The target was the S1 motif domain of polyribonucleotide nucleotidyltransferase from Bdellovibrio bacteriovorus.

Target sequence: GKTYKGRIVKIAEFGAFVEILPNTQGLLHISEISNERVRAVSDVLKEGEIIDVKVLEVDRSGRVKLSRK

Starting antibody Fv, numbered sequentially along each chain: VH: EVTLKESGPALVKPTQTLTLTCTFSGFSPSTGKENDGWIRQPPGKALEWLANIGIKGDKDYNPSLKNRLTISKDTSKNQVVLTMTNMDPVDTATYYCARGEEFLLIVWGQGTMVTVSS VL: DIQMTQSPSSLSASVGDRVTITCLASEDLWSYLAWYQQKPGKAPKLLIYAADKLQSGVPSRFSGSGSGTDYTLTISSLQPEDFATYYCQQEIGYILTFGGGTKVEIK

This is the structural model for those sequences.
Amino acid sequence: GKTYKGRIVKIAEFGAFVEILPNTQGLLHISEISNERVRAVSDVLKEGEIIDVKVLEVDRSGRVKLSRK
Amino acid sequence: EVTLKESGPALVKPTQTLTLTCTFSGFSPSTGKENDGWIRQPPGKALEWLANIGIKGDKDYNPSLKNRLTISKDTSKNQVVLTMTNMDPVDTATYYCARGEEFLLIVWGQGTMVTVSS
Amino acid sequence: DIQMTQSPSSLSASVGDRVTITCLASEDLWSYLAWYQQKPGKAPKLLIYAADKLQSGVPSRFSGSGSGTDYTLTISSLQPEDFATYYCQQEIGYILTFGGGTKVEIK
Repeated sequence: GKTYKGRIVKIAEFGAFVEILPNTQGLLHISEISNERVRAVSDVLKEGEIIDVKVLEVDRSGRVKLSRK
Repeated sequence: EVTLKESGPALVKPTQTLTLTCTFSGFSPSTGKENDGWIRQPPGKALEWLANIGIKGDKDYNPSLKNRLTISKDTSKNQVVLTMTNMDPVDTATYYCARGEEFLLIVWGQGTMVTVSS
Repeated sequence: DIQMTQSPSSLSASVGDRVTITCLASEDLWSYLAWYQQKPGKAPKLLIYAADKLQSGVPSRFSGSGSGTDYTLTISSLQPEDFATYYCQQEIGYILTFGGGTKVEIK
């Protein structure tokens, strides 16, 4: 639930990978970018951009899920 | 609460165009992420997604069928319409409409059986 | 497109049995996976979303697990009303795909 400043390291069709700590990346899924529907990730985010994100959960494999909502 | 009901012909001849209408009744506050879709199921077979239309009118189609499908919405009538061209007996199925958010299908209609036969 | 493979395609079980159904995705879903139940002659009903989150009103005997490409639906003690076909569906992208279904029948 904590808020981090994260750097977008990669844009994918379904979301963006965001580095929130050294050697720690999470997925900002397209459904978590905005309260309104986002048609394409690249329309609203770009590689290298710094954004504020929250950690929603870490799944059993250690994958970090993020939200900007 | 929102309910959905499919309407359209029960019998279609090969080569004809199928038009199905999904009518929404009731009330549910908008979240801004609503996605309305159509799914079909041939008798005894698996579910197959056909198309979705989002609240802003953006559309997504099953790639294997996209040249045959058109989805549209009429907000004044609370309806979502699917057309499917060049019908064939293999398209015989129950057709469902559904409303969801993002990529989930949360509220489904009861389905309407469409038979394609001479 | 993300292909979804369910196994088994059908199974026979008795009331009270523990039932496990598997869904394999062609790509990492990041736990963006849903499970639906469909009883004969009825529309599908959402059971589980985000791999392991129970939809409101769904009995606690249903549970989901898994991550990455491998996901499981478990019914801890099968009830008469659970004889149905179950479908997984990836919820990561705008092109929706379902598994082929698993029919759970009375033994």

All structures and binding outcomes here were computed predictions, not measurements.

The first variant combined K to H at heavy position 59 with Y to I at light position 94. The backbone of heavy K59 had hydrogen-bonded to target R39, while light Y94 lay against target I30 and R37 and hydrogen-bonded to the V38 backbone. Against the starting design, the variant lost on predicted affinity and was dropped. It could not be placed reliably on the target. Losing the tyrosine's ring and hydroxyl was a plausible cause, although neither mutation was tested alone.

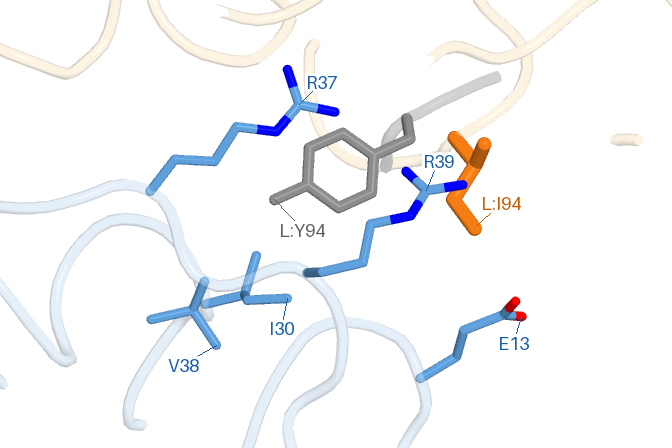
Y to I at light position 94, overlaid on the earlier pose, with the old side chain gray, the new one orange, and target residues including I30, R37 and V38 blue. In every panel, a dashed line is a polar contact in that particular model; the discussion ignores those that don't recur across predictions.

Next came K to Y at heavy position 33 with Y to H at light position 32. Heavy K33 had hydrogen-bonded to the backbone of target S31 and S34, touched N35 and E36, and sat near the like-charged K69. Light Y32 had rested against target H29 and K65. In modelled binding, the pair left the binder about on par with the start, which was retained. Heavy Y33 found no lasting contact, light H32 kept only target H29, and the bonds to target R39 disappeared. Heavy F103 gained contact with target S31, but the contacts did not explain why so many losses were tolerated.

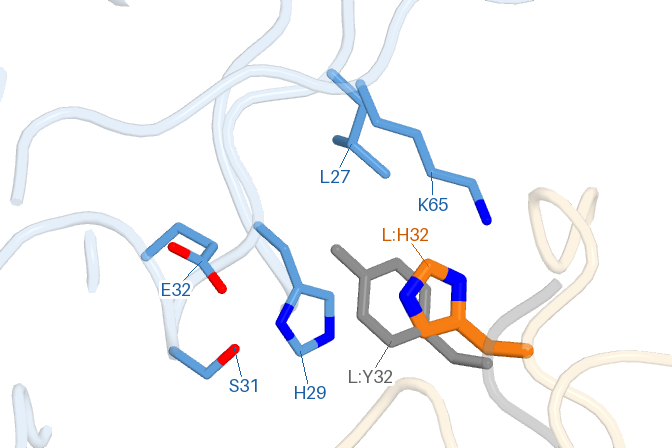
Y to H at light position 32, with target residues including H29 and K65.

Another variant paired S to V at heavy position 30 with E to D at heavy position 102. The serine had made no consistent contact, and the glutamate had touched target S31. The binder was predicted to be about as able to bind as before, and neither mutation was kept. Heavy V30 remained unengaged and heavy D102 still reached target S31, suggesting that a shorter acid sufficed there.

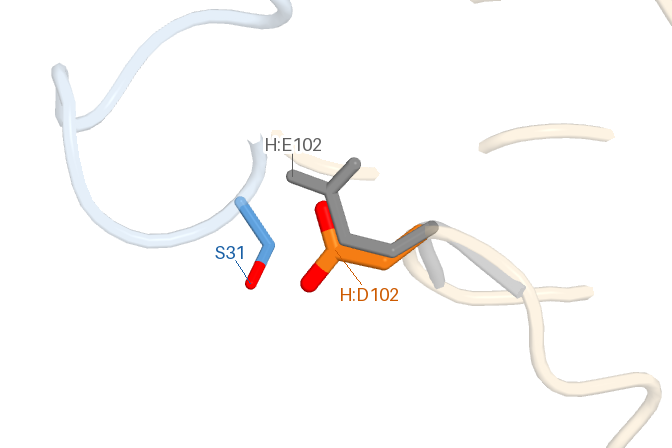
E to D at heavy position 102, with target S31.

N to V at heavy position 35 was tried with Q to E at light position 55. Heavy N35 had hydrogen-bonded to target R37, whereas light Q55 had no regular partner. The variant roughly tied with the start on computed affinity and was set aside. Heavy V35 only grazed target R37, and light E55 stayed unengaged. The arginine also lost its packing against heavy D58 but gained a salt bridge to heavy E102, which may have compensated.

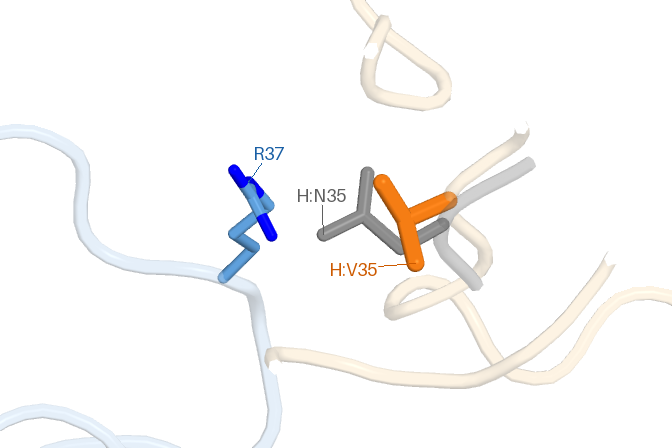
N to V at heavy position 35, with target R37.

D to Y at light position 28 replaced a CDR-L1 aspartate that had formed a salt bridge with target R63. This mutation was predicted to make the binder inferior to the start, and it was not kept. No trustworthy pose emerged, but a bulky, neutral tyrosine presumably could not replace the charge pairing.

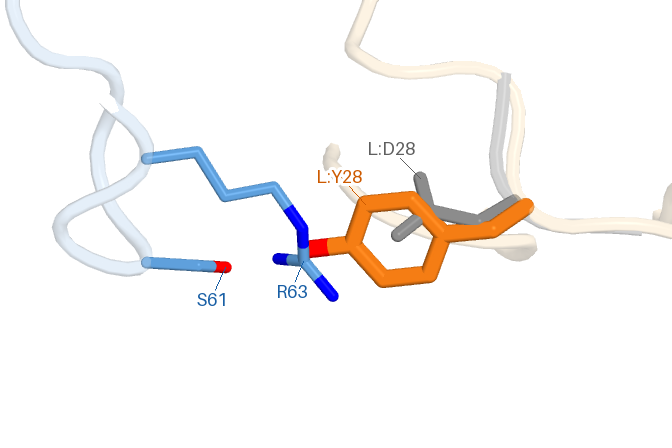
D to Y at light position 28, overlaid on the earlier pose, with target S61 and R63.

D to T at heavy position 58 changed a CDR-H2 residue that had both packed against target R37 and formed a salt bridge with it. The variant was expected to bind about as well as the start, which stayed in place. Threonine kept the packing without the bridge, and the bonds from heavy K59 and D60 to target R39 were lost. A new hydrogen bond between light S31 and target D59 may have offset this.

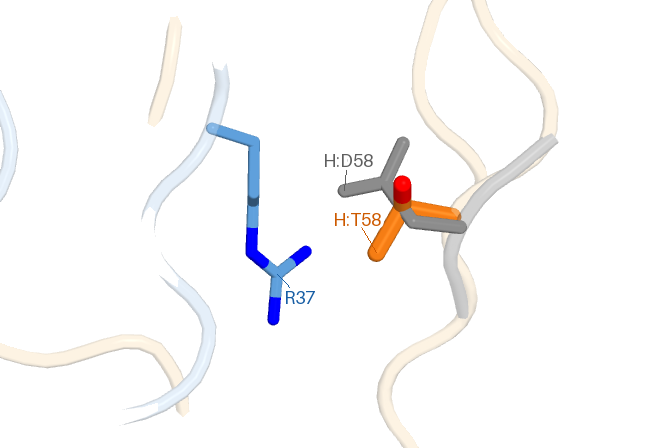
D to T at heavy position 58, with target R37 and the old binder overlaid on the new pose.

A to D at light position 51 altered a CDR-L2 alanine that had no persistent target contact. Against the start, the variant won on predicted affinity and became the best design so far. The aspartate had no stable partner in this model either, and the only gain was between heavy F103 and target S31. Attraction to the nearby target R60 was a possible reason, though these contacts did not establish it.

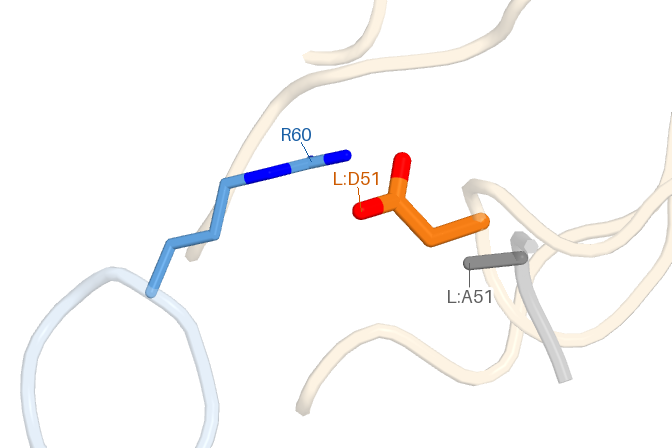
A to D at light position 51, with target R60.

On that background, I to L at light position 92 was combined with G to E at light position 93, both in CDR-L3. The isoleucine had leaned on target F14 and hydrogen-bonded through its backbone to target H29, while the glycine had no regular contact. In modelled binding, the pair made the binder superior to the best design so far, and both were carried forward. Light L92 kept the same contacts, heavy F103 picked up contact with target I30, and light E93 sat near the like-charged target E13. Leucine may have fitted the phenylalanine better, but neither mutation could be credited alone.

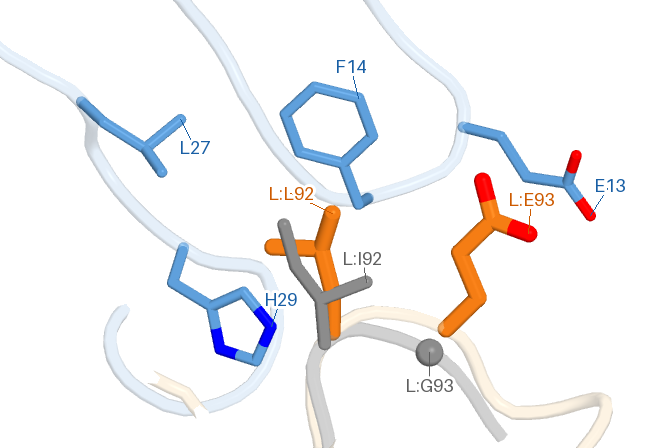
I to L at light position 92 and G to E at light position 93, with target E13, F14, L27 and H29.

The next variant joined W to D at light position 30 with L to I at light position 92. In the starting model, light W30 had covered target F17, L27 and R63, with a backbone hydrogen bond to K65. Light L92 had contacted target F14 and H29. The binder was predicted to be far less able to bind than the best design so far, and both mutations were discarded. Its pose was too uncertain to read. Since earlier designs had accommodated the isoleucine, the likelier main cause was placing a small acid where a large aromatic ring had covered a hydrophobic patch.

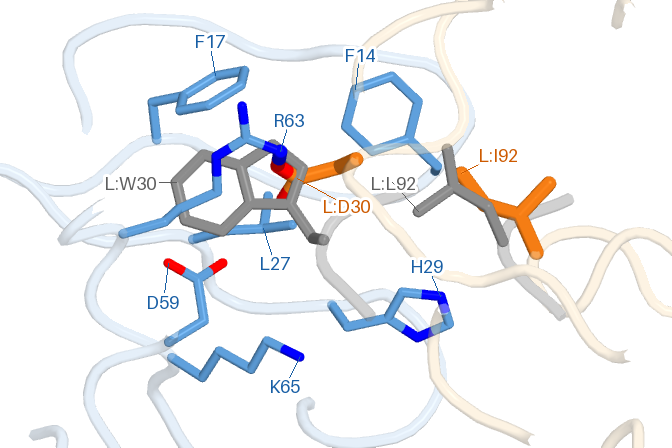
W to D at light position 30 and L to I at light position 92, with target residues including F14, F17, L27 and R63.

N to E at heavy position 35 came with G to S at heavy position 54. The asparagine had hydrogen-bonded to target R37, which the glycine only brushed. This variant beat the best design so far on computed affinity and took its place. Heavy E35 formed a salt bridge with target R37, while heavy S54 remained marginal. A longer, charged partner for the arginine was the likely benefit, although the serine's share was not isolated.

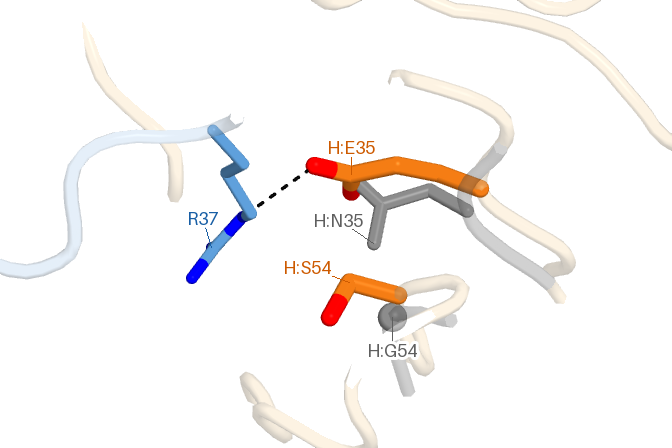
N to E at heavy position 35 and G to S at heavy position 54, with target R37.

K to H at heavy position 33 was then paired with E to S at light position 93. The lysine had bonded to the backbone of target S31 and S34 and lain against N35 and E36, and the glutamate had sat near target E13. The mutations were predicted to make the binder far inferior to the best design so far, and neither was kept. Heavy H33 retained the packing but bonded to the backbone of target N35 instead, and light S93 had no lasting contact. Losing the lysine's bonds may have mattered, and removing an apparent charge repulsion did not rescue the variant.

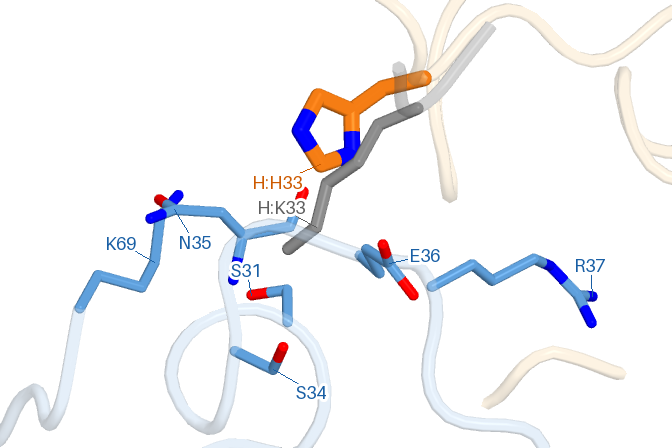
K to H at heavy position 33, with target residues including S31, S34, N35 and E36.

S to D at light position 31 changed a CDR-L1 serine that had only skimmed target D59 and K65. The variant was expected to bind about as well as the best design so far and was not adopted. The aspartate formed a salt bridge with target K65 but also approached the acidic D59, so attraction and repulsion probably cancelled.

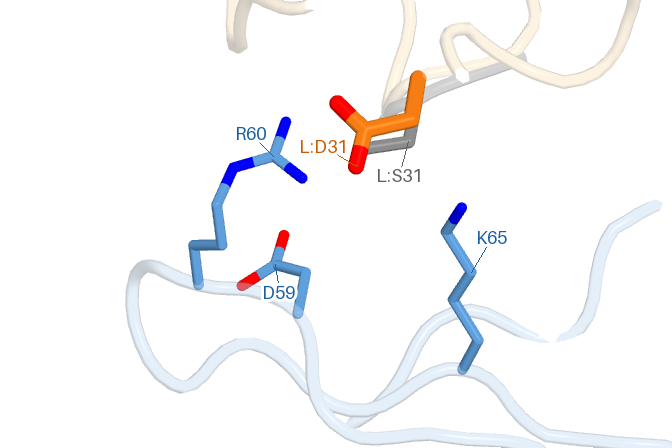
S to D at light position 31, with target D59, R60 and K65.

L to V at light position 92 changed the residue that lay against target F14 and bonded through its backbone to target H29. Against the best design so far, the variant lost heavily on predicted affinity, so leucine stayed. Valine kept both contacts, and light E91 added a backbone hydrogen bond to target H29, leaving the loss unexplained by contacts alone. The shorter side chain may have filled the space beside target F14 less completely.

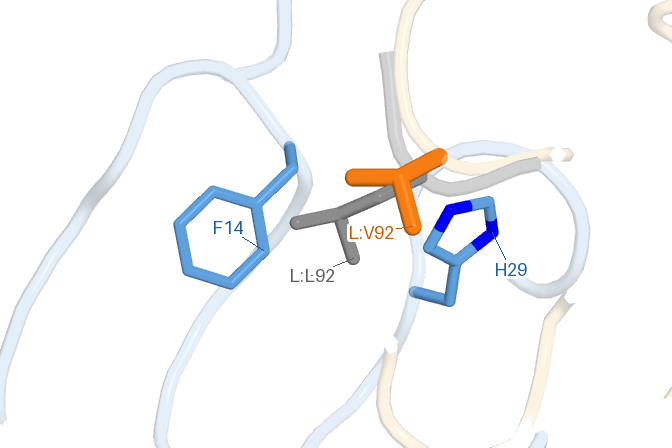
L to V at light position 92, with target F14 and H29.

K to H at heavy position 33 was also tested alone, again replacing the lysine bonded to the backbone of target S31 and S34. In modelled binding, it made the binder inferior to the best design so far and was rejected. Histidine again touched target N35 and E36 and bonded to the N35 backbone. That arrangement may have suited the loop less well, but lost lysine bonds were an incomplete explanation, since the earlier tyrosine variant had lost them and tied. The milder loss than in the paired histidine variant suggested that light E93 was preferable to serine.

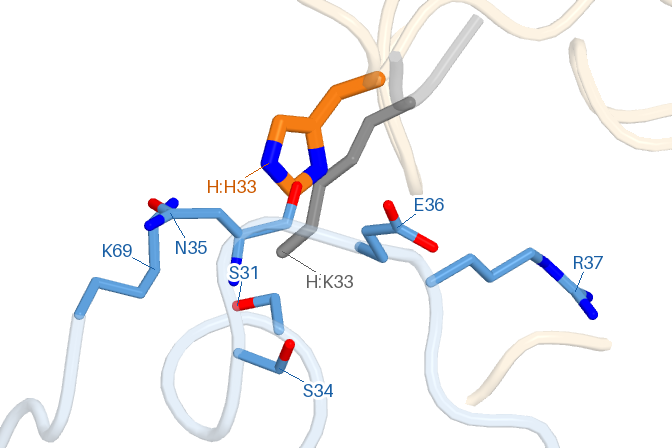
K to H alone at heavy position 33, with target residues including S31, S34, N35 and E36.

D to A at heavy position 58 revisited the aspartate that packed against target R37 and paired with its charge. The binder was predicted to be less able to bind than the best design so far, so aspartate was retained. Alanine still touched the arginine but made no salt bridge. Threonine had lost that bridge too and tied, so its greater size and polarity, the compensating bond in that model, or the earlier background may have made the difference.

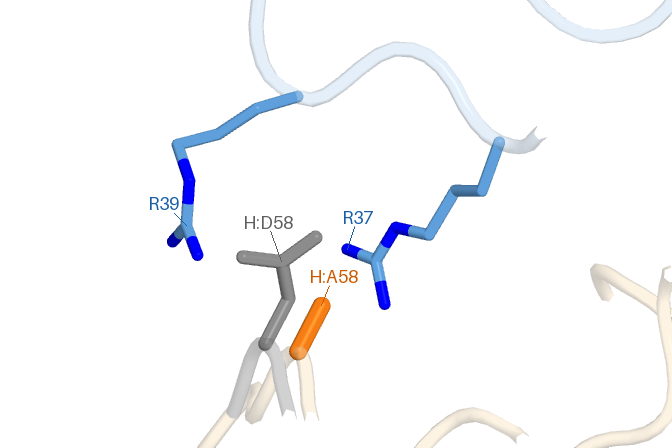
D to A at heavy position 58, with target R37 and R39.

The best design overall carried heavy E35 and S54 and light D51, L92 and E93: VH: EVTLKESGPALVKPTQTLTLTCTFSGFSPSTGKEEDGWIRQPPGKALEWLANISIKGDKDYNPSLKNRLTISKDTSKNQVVLTMTNMDPVDTATYYCARGEEFLLIVWGQGTMVTVSS VL: DIQMTQSPSSLSASVGDRVTITCLASEDLWSYLAWYQQKPGKAPKLLIYADDKLQSGVPSRFSGSGSGTDYTLTISSLQPEDFATYYCQQELEYILTFGGGTKVEIK

It was predicted to bind far better than the start, with moderate confidence in the modelled interface. In this model, light D51 and D52 both formed salt bridges with target R60, supporting an electrostatic role for the mutation at light position 51.

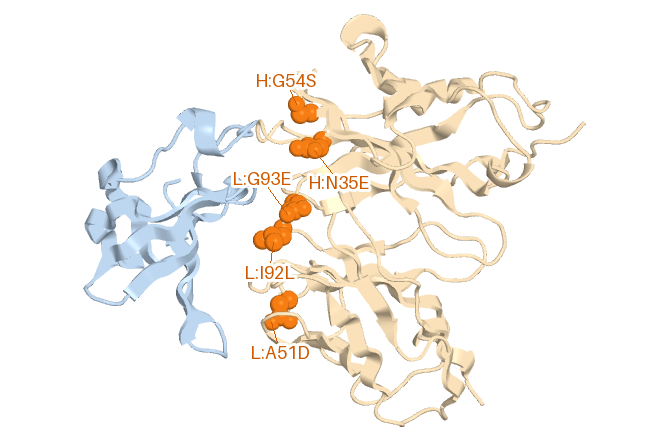
The whole final complex, with the target pale blue, the binder pale orange, and side chains that differ from the start as orange spheres.

The predictions favored substantial hydrophobic side chains over the target's exposed patches: light W30 on target F17 and L27, light L92 on target F14, and light Y94 on target I30 and R37. Heavy F103 covered target H29, I30 and S31 but was never varied. Around these, they favored acids facing the target's arginines, with heavy E35, D58 and D60 at R37, light D28 at R63, and light D51 and D52 at R60. Heavy K56 and light K53, both untested, paired with target E36 and E57 respectively. Lysine was preferred to histidine at heavy position 33, and light E93 appeared worth keeping despite its acidic neighbor on the target.

The predictions disfavored valine at light position 92, tyrosine at light position 28 and alanine at heavy position 58. Replacing light W30 or Y94 also looked costly, though that evidence came from paired mutations. An added salt bridge brought no predicted gain at light position 31, where the acid also faced target D59.